# Side-chain changes at the interface of an antibody Fv with RelE

The target was the addiction module toxin RelE from Actinomycetota, or possibly one domain of it.

Target sequence: MLKSVFRTTQFKKDFKALLKKHYNPDKLRQAIDTLMAQDKQLLSTKYRDHQLTGSWRGYREIHIEGDWLVIYRVEKQELQLVLTRTGSHDDLF

Starting Fv, with heavy chain (HC) and light chain (LC) each numbered sequentially: VH: QVQLVQSGAEVKKPGASVKVSCKAFGYFNDFSKIHWVRQAPGQGLEWVGWILFLFDFPRYAQKFQGRVTMTRDTSISTAYMELSRLRSDDTAVYYCARQGSGPSPGAVAYWGQGTMVTVSS VL: DIQMTQSPSSVSASVGDRVTIACQASQSISNIRNWYQQRPGKAPQLLIYKTSSLASGVPSRFSGSGSGTDFTLTINSLQPEDFATYYCQQYKQQLLTFGGGTKLEIK

All structures and outcomes described here were predicted by computation, and none was measured.

## CDR-H1 and CDR-H2 against the target helices

In round 1, HC F55V + HC A109V improved the modelled interface. In CDR-H2, HC F55 had rested against target K12, F15 and L19, whereas the smaller valine reached only F15. HC position 109, in CDR-H3, made no lasting target contact before or after, and HC D30 stopped packing against target R7. These contacts did not explain the gain. The variant became the template, the best design so far, on which further changes were made.

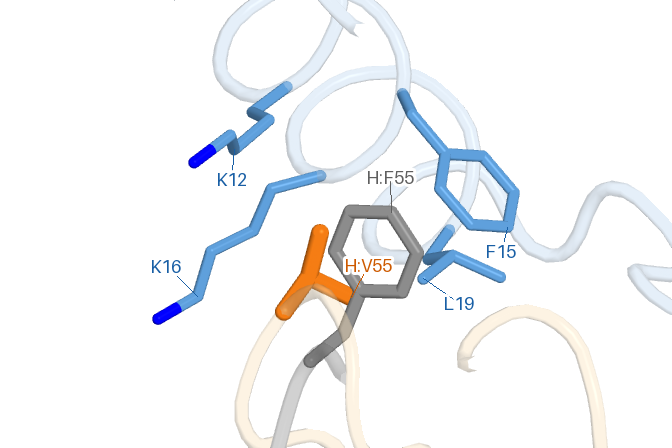
HC F55V, with the old side chain in gray, the new one in orange, and target K12, F15, K16 and L19 in blue. These views use one predicted model apiece and draw its polar contacts as dashes; some don't hold up in repeat predictions, and the text doesn't count them.

Round 2, HC N29S + HC K33P + HC L52V, was predicted to stabilize the complex. HC N29 had only grazed target R7 and D33, while serine settled against target R29. HC P33 exchanged the lysine's salt bridge to target D26 for nonpolar contact with target P25. HC V52 gave up P25 but stayed on target F15 and L19. Nearby, HC S32 gained hydrogen bonds to target D26 and R29, as LC Y91 released D26 and HC Q99 lost its bond to R29. The smaller residues may have let CDR-H1 sit closer to the helix, although none could be credited alone. All three were carried forward.

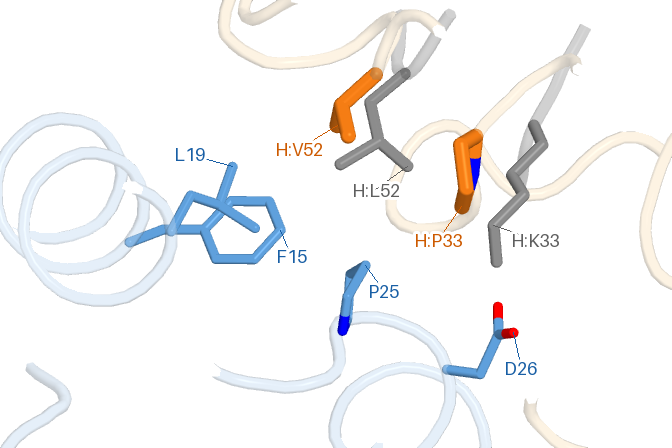
HC L52V + HC K33P with target F15, L19, P25 and D26.

## The hydrophobic patch and its polar rim

The calculation disfavored HC F31V + HC S101R + LC Q94L in round 3, and the template was kept. The ring of HC F31 had spanned a largely hydrophobic patch formed by target R7, F11, F15, L28, R29, I32 and L83. Valine fell short of R7, F11 and L83. LC L94 lay against target H22, N24 and P25 but could not reproduce the glutamine's hydrogen bonds to the backbone of target L19 and Y23. These losses probably outweighed a new bond from the HC R101 backbone to target R29.

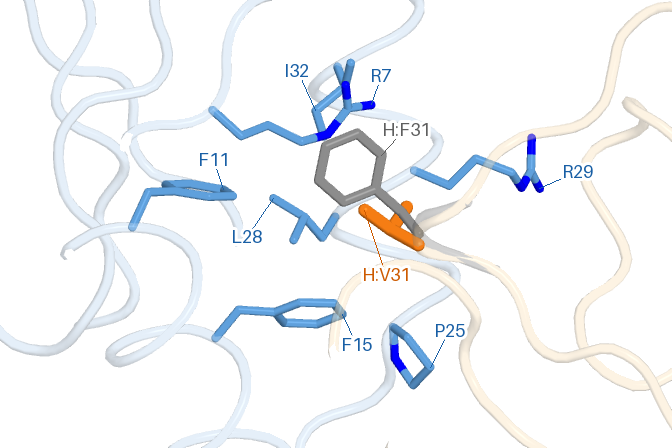
HC F31V with target R7, F11, F15, P25, L28, R29 and I32.

For HC D30K + HC R59T, in round 4, the predicted effect was negative, and neither change was retained. Lysine in CDR-H1 removed the salt bridge between HC D30 and target R7 and placed a like charge near that arginine. In CDR-H2, the short threonine lost the hydrogen bond from HC R59 to target H22. HC L54 and HC V55 also slipped off target K12. Either change could have been responsible.

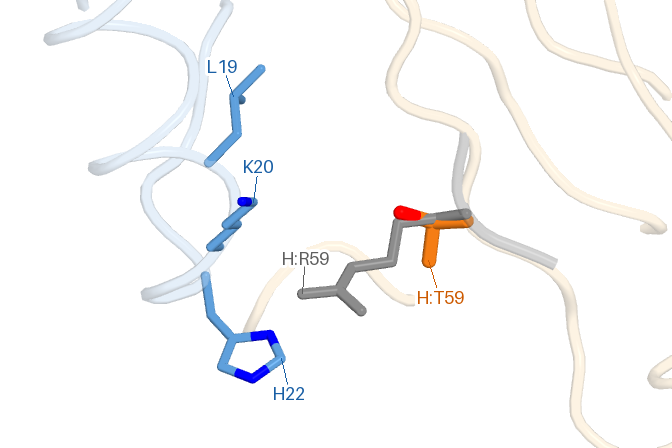
HC R59T with target L19, K20 and H22.

Round 5, HC F31M + LC Q93T, was about neutral in the calculation, so the template stood. Methionine held target F15, L28 and I32 but missed the rest of the patch. LC T93 stayed against target H22 and added a backbone hydrogen bond to it, while HC Q99 regained its bond to target R29. These polar gains may have offset the missing ring, or flexible methionine may have been a tolerable substitute.

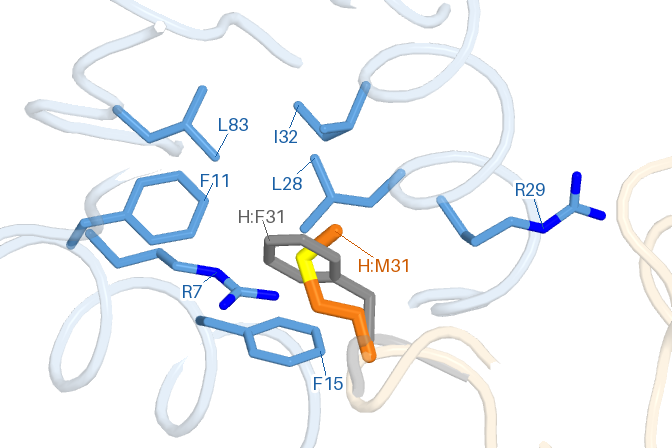
HC F31M with target R7, F11, F15, L28, R29, I32 and L83.

With HC S29M + LC Y91D in round 6, the modelled interface neither improved nor deteriorated, and the pair was not adopted. HC S29 had leaned on target R29 and LC Y91 had hydrogen-bonded to target N24, but neither replacement engaged the target consistently. HC S32 lost its bonds to target D26 and R29. LC Q94 traded its bond to the target L19 backbone for packing against N24 and P25, which suggested that the rim could rearrange at little cost.

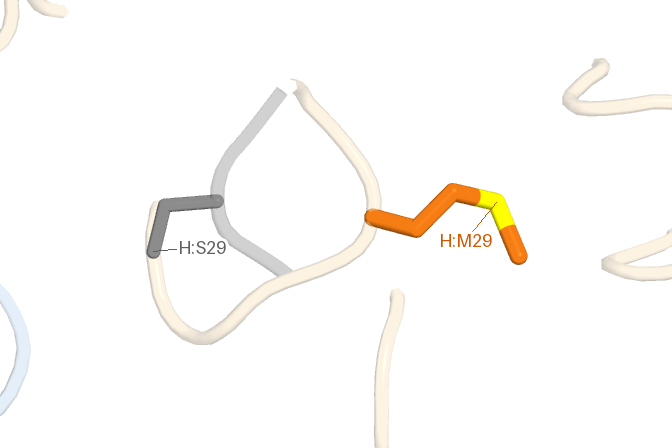
HC S29M, with the old binder superposed on the new pose and no target residue near enough to draw.

Round 7 introduced HC Y27Q + HC S32E, which was expected to reduce affinity and was discarded. HC position 27 lost only a marginal contact with target D33. Glutamate lay against target R29 without the serine's hydrogen bonds to D26 and R29, and HC F31 lost touch with R29. A longer, acidic side chain plausibly fitted poorly so near the carboxylate of target D26.

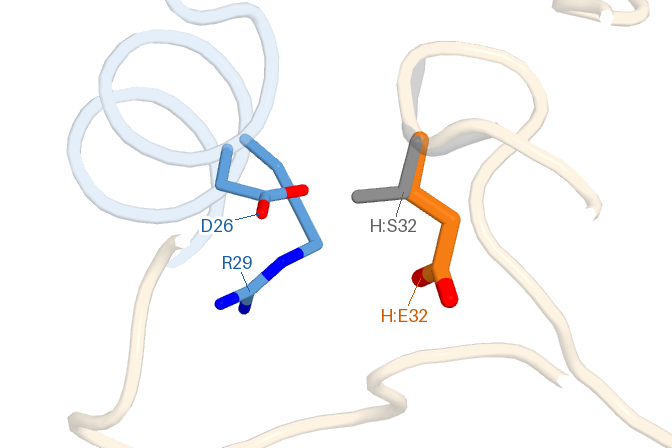
HC S32E with target D26 and R29.

In round 8, HC F31L + HC G102L was predicted to destabilize the complex and was set aside. Like valine, leucine at HC position 31 covered target F15, L28, R29 and I32 but not R7, F11 or L83. In CDR-H3, HC L102 preserved the glycine's backbone hydrogen bond to target R29. Incomplete coverage of the patch was therefore the more visible explanation, and new bonds from HC R59 to target L19 and from LC Q93 to target H22 did not make up the difference.

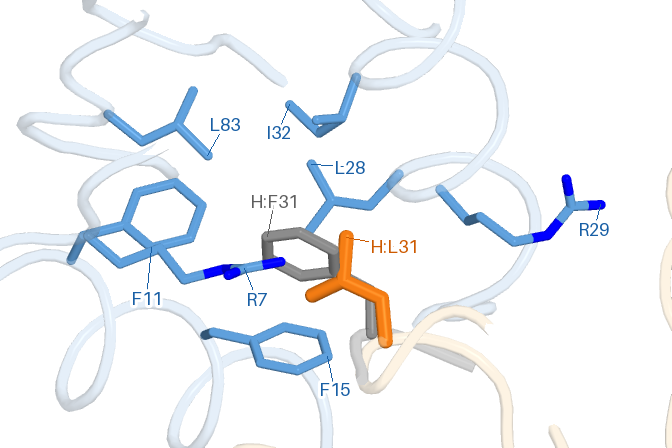
HC F31L with target R7, F11, F15, L28, R29, I32 and L83.

HC D30N + HC S101T had no appreciable predicted effect in round 9, leaving the template as it was. Asparagine gave up the salt bridge to target R7, while HC T101 formed a backbone hydrogen bond to target R29, which serine had scarcely reached. Either the two effects cancelled or the salt bridge contributed little. Its loss alone thus seemed an incomplete explanation for round 4.

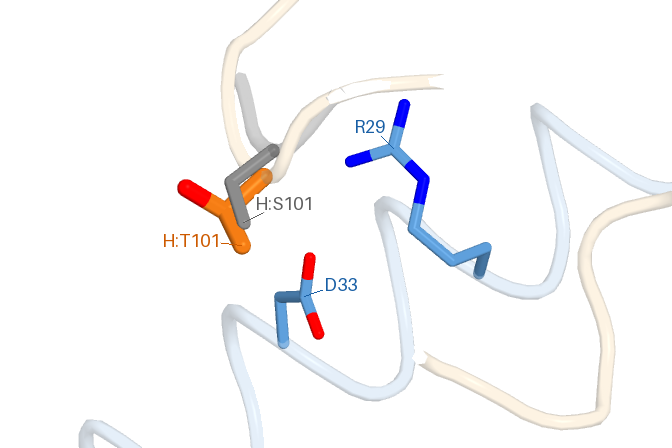
HC S101T with target R29 and D33.

## CDR-H2 and its neighbors

The modelled interface deteriorated sharply with HC W50P + HC V55P + HC R59L in round 10, and the changes were dropped. In the template, HC W50 had brushed target L19, HC V55 had lain against target K12, F15 and K16, and HC R59 had hydrogen-bonded to target H22. The variant could not be placed reliably, so its contacts were unknown. Proline restricts the backbone and lacks an amide hydrogen, and introducing it twice may have distorted CDR-H2.

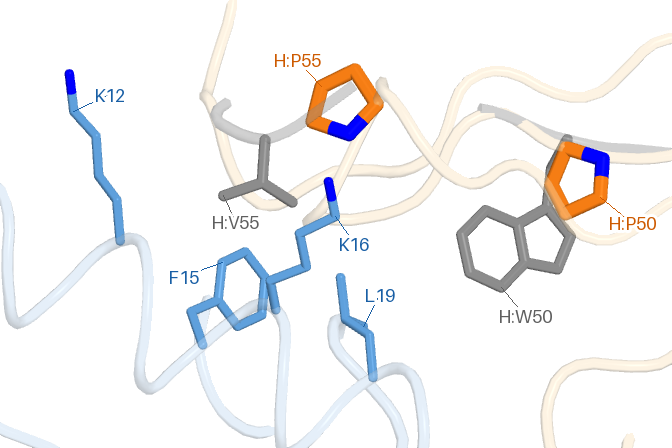
HC V55P + HC W50P, superposed on the template's pose, with target K12, F15, K16 and L19.

Round 11, HC S32G + HC V52P + HC L54I, was strongly disfavored by the calculation and was not carried forward. HC S32 had bonded to target D26 and R29, HC V52 had covered target F15 and L19, and HC L54 had met target R7, K12 and F15. No dependable binding geometry emerged for the variant. Glycine may have loosened CDR-H1 while proline and the β-branched isoleucine reshaped CDR-H2.

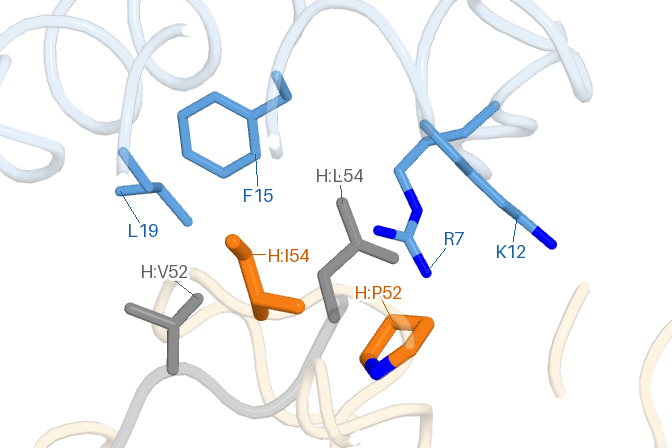
HC L54I + HC V52P with target R7, K12, F15 and L19.

In round 12, HC F57G + LC Y91G was expected to reduce affinity greatly, and the template was retained. HC F57 had lain across target K16, L19 and K20, where leucine and the aliphatic stems of the lysines suit an aromatic ring. LC Y91 had contacted target N24. The variant's position on the target was too uncertain to interpret. Because round 6 had tolerated loss of the tyrosine ring, removal of HC F57 or the flexibility of the glycines seemed the likelier cause.

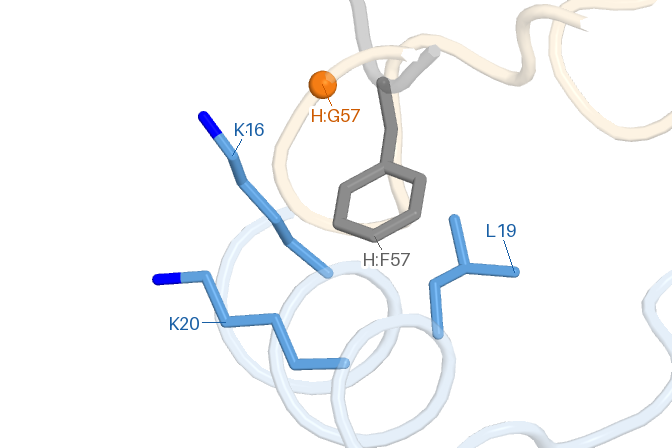
HC F57G, superposed on the template's pose, with target K16, L19 and K20.

## CDR-H3 and the surrounding loops

The predicted effect of HC G102F + LC Q94L in round 13 was strongly negative, and both were discarded. HC F102 lost the backbone hydrogen bond to target R29, and HC G106 lost its own to target D26. As in round 3, LC L94 touched target H22, N24 and P25 but forfeited the bonds to the L19 and Y23 backbone. Leucine at HC position 102 had kept the R29 bond, so the bulkier ring may have displaced CDR-H3.

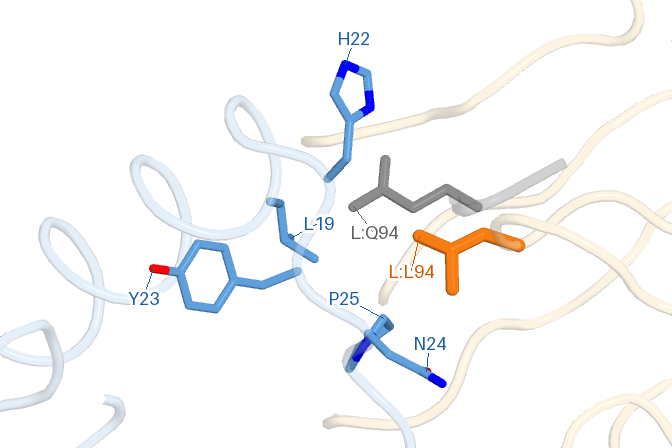
LC Q94L with target L19, H22, Y23, N24 and P25.

Round 14, HC F31D + HC L54D, was predicted to destabilize the complex and left the template in place. Both aspartates formed salt bridges with target R7, and HC D54 also paired with target K12. However, HC position 31 lost target F11, R29 and L83, HC position 54 lost target F15, and HC D30 and HC S32 lost their polar bonds to the target. The new ion pairs apparently did not repay the cost of bringing carboxylates onto a hydrophobic surface.

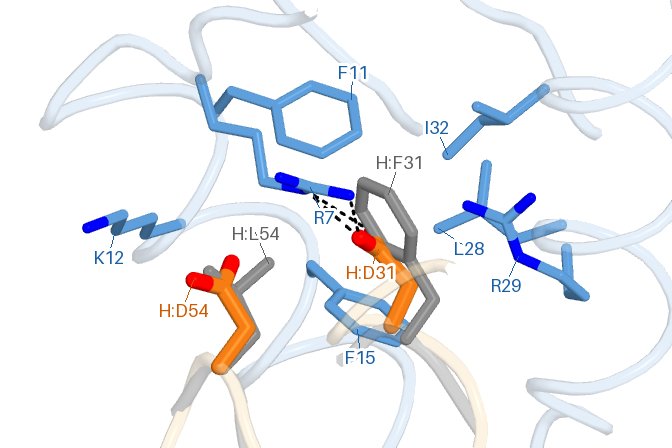
HC F31D + HC L54D with target R7, F11, K12, F15, L28, R29 and I32.

In round 15, HC Q99N + HC P105V was expected to enhance affinity. HC Q99 had rested against target D26 and R29, whereas the shorter asparagine hydrogen-bonded to D26 while still packing against it. HC P105 had touched only target D26, and valine extended that contact along the helix to K27 and Q30. Together these gains appeared to outweigh the lost bonds from HC S32 to target R29 and from LC Y91 to target N24. Both changes entered the template.

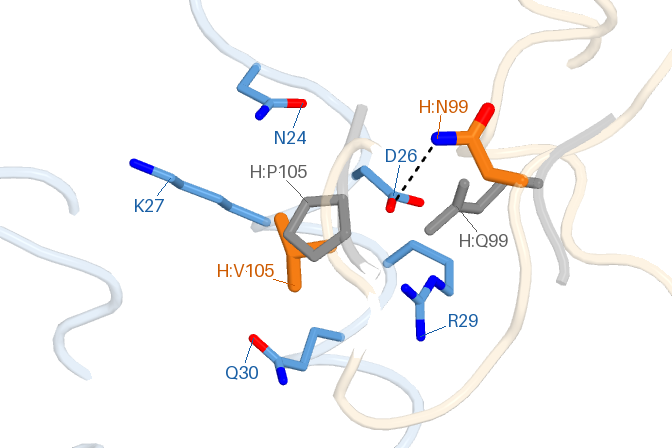
HC P105V + HC Q99N with target N24, D26, K27, R29 and Q30.

With HC P33W + HC G102K + HC P103S in round 16, the modelled interface deteriorated, and the variant was not kept. Tryptophan pressed against target F15 and P25, where proline had only skimmed P25, but HC F31 withdrew from target F11 and L83. In CDR-H3, the backbone bond to target R29 moved from HC position 102 to HC S103, and HC S104 and HC V105 gained bonds to target D26. The indole may have pushed HC F31 partly off its patch, at a cost that the added bonds did not cover.

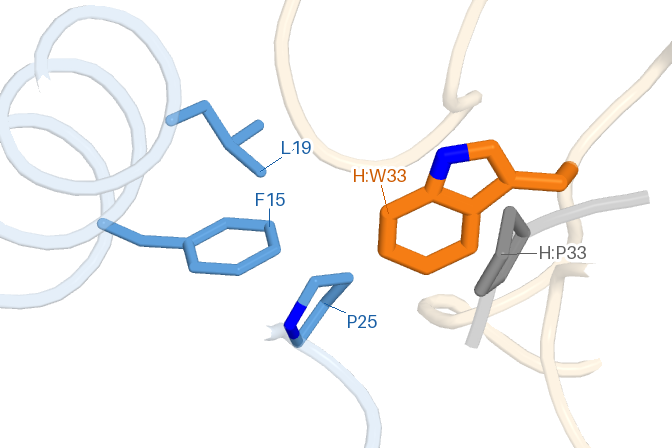
HC P33W with target F15, L19 and P25.

## The interface as a whole

The best design came from round 15 and was strongly favored by the calculation over the starting Fv. It carried HC N29S + HC K33P + HC L52V + HC F55V + HC Q99N + HC P105V + HC A109V with an unaltered LC, and its interface was predicted with confidence.

Final design: VH: QVQLVQSGAEVKKPGASVKVSCKAFGYFSDFSPIHWVRQAPGQGLEWVGWIVFLVDFPRYAQKFQGRVTMTRDTSISTAYMELSRLRSDDTAVYYCARNGSGPSVGAVVYWGQGTMVTVSS VL: DIQMTQSPSSVSASVGDRVTIACQASQSISNIRNWYQQRPGKAPQLLIYKTSSLASGVPSRFSGSGSGTDFTLTINSLQPEDFATYYCQQYKQQLLTFGGGTKLEIK

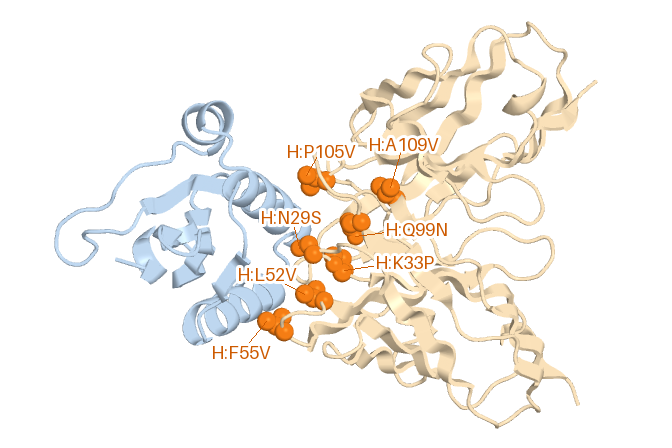
The whole final complex, with the target in pale blue, the binder in pale orange and side chains that differ from the start as orange spheres.

The predictions favored a hydrophobic center with compact polar residues around it, although changes always came in groups and individual roles remained inferences. Phenylalanine at HC position 31 covered the target patch most fully and was the only residue tried there that reached F11 and L83. HC V52, L54, V55 and F57 supplied nonpolar surface along the target helix from K12 to K20. Around target D26 to Q30, the favored arrangement used short hydrogen-bonding side chains at HC S32 and N99, the backbones of HC G100, G102 and G106, and valine at HC position 105. At the rim, LC Q94 offered an amide to the target L19 and Y23 backbone, HC R59 bonded to target H22, and HC D30 paired with target R7, though that pair appeared replaceable.

The calculation disfavored variants with branched aliphatic or acidic residues at HC position 31, an acid at HC 32 or 54, lysine at HC 30, large side chains at HC 33 or 102, or leucine at LC 94. Variants that put proline or glycine into CDR-H2 were among the worst. Added hydrogen bonds or salt bridges never yielded a predicted gain when coverage of the hydrophobic patch shrank.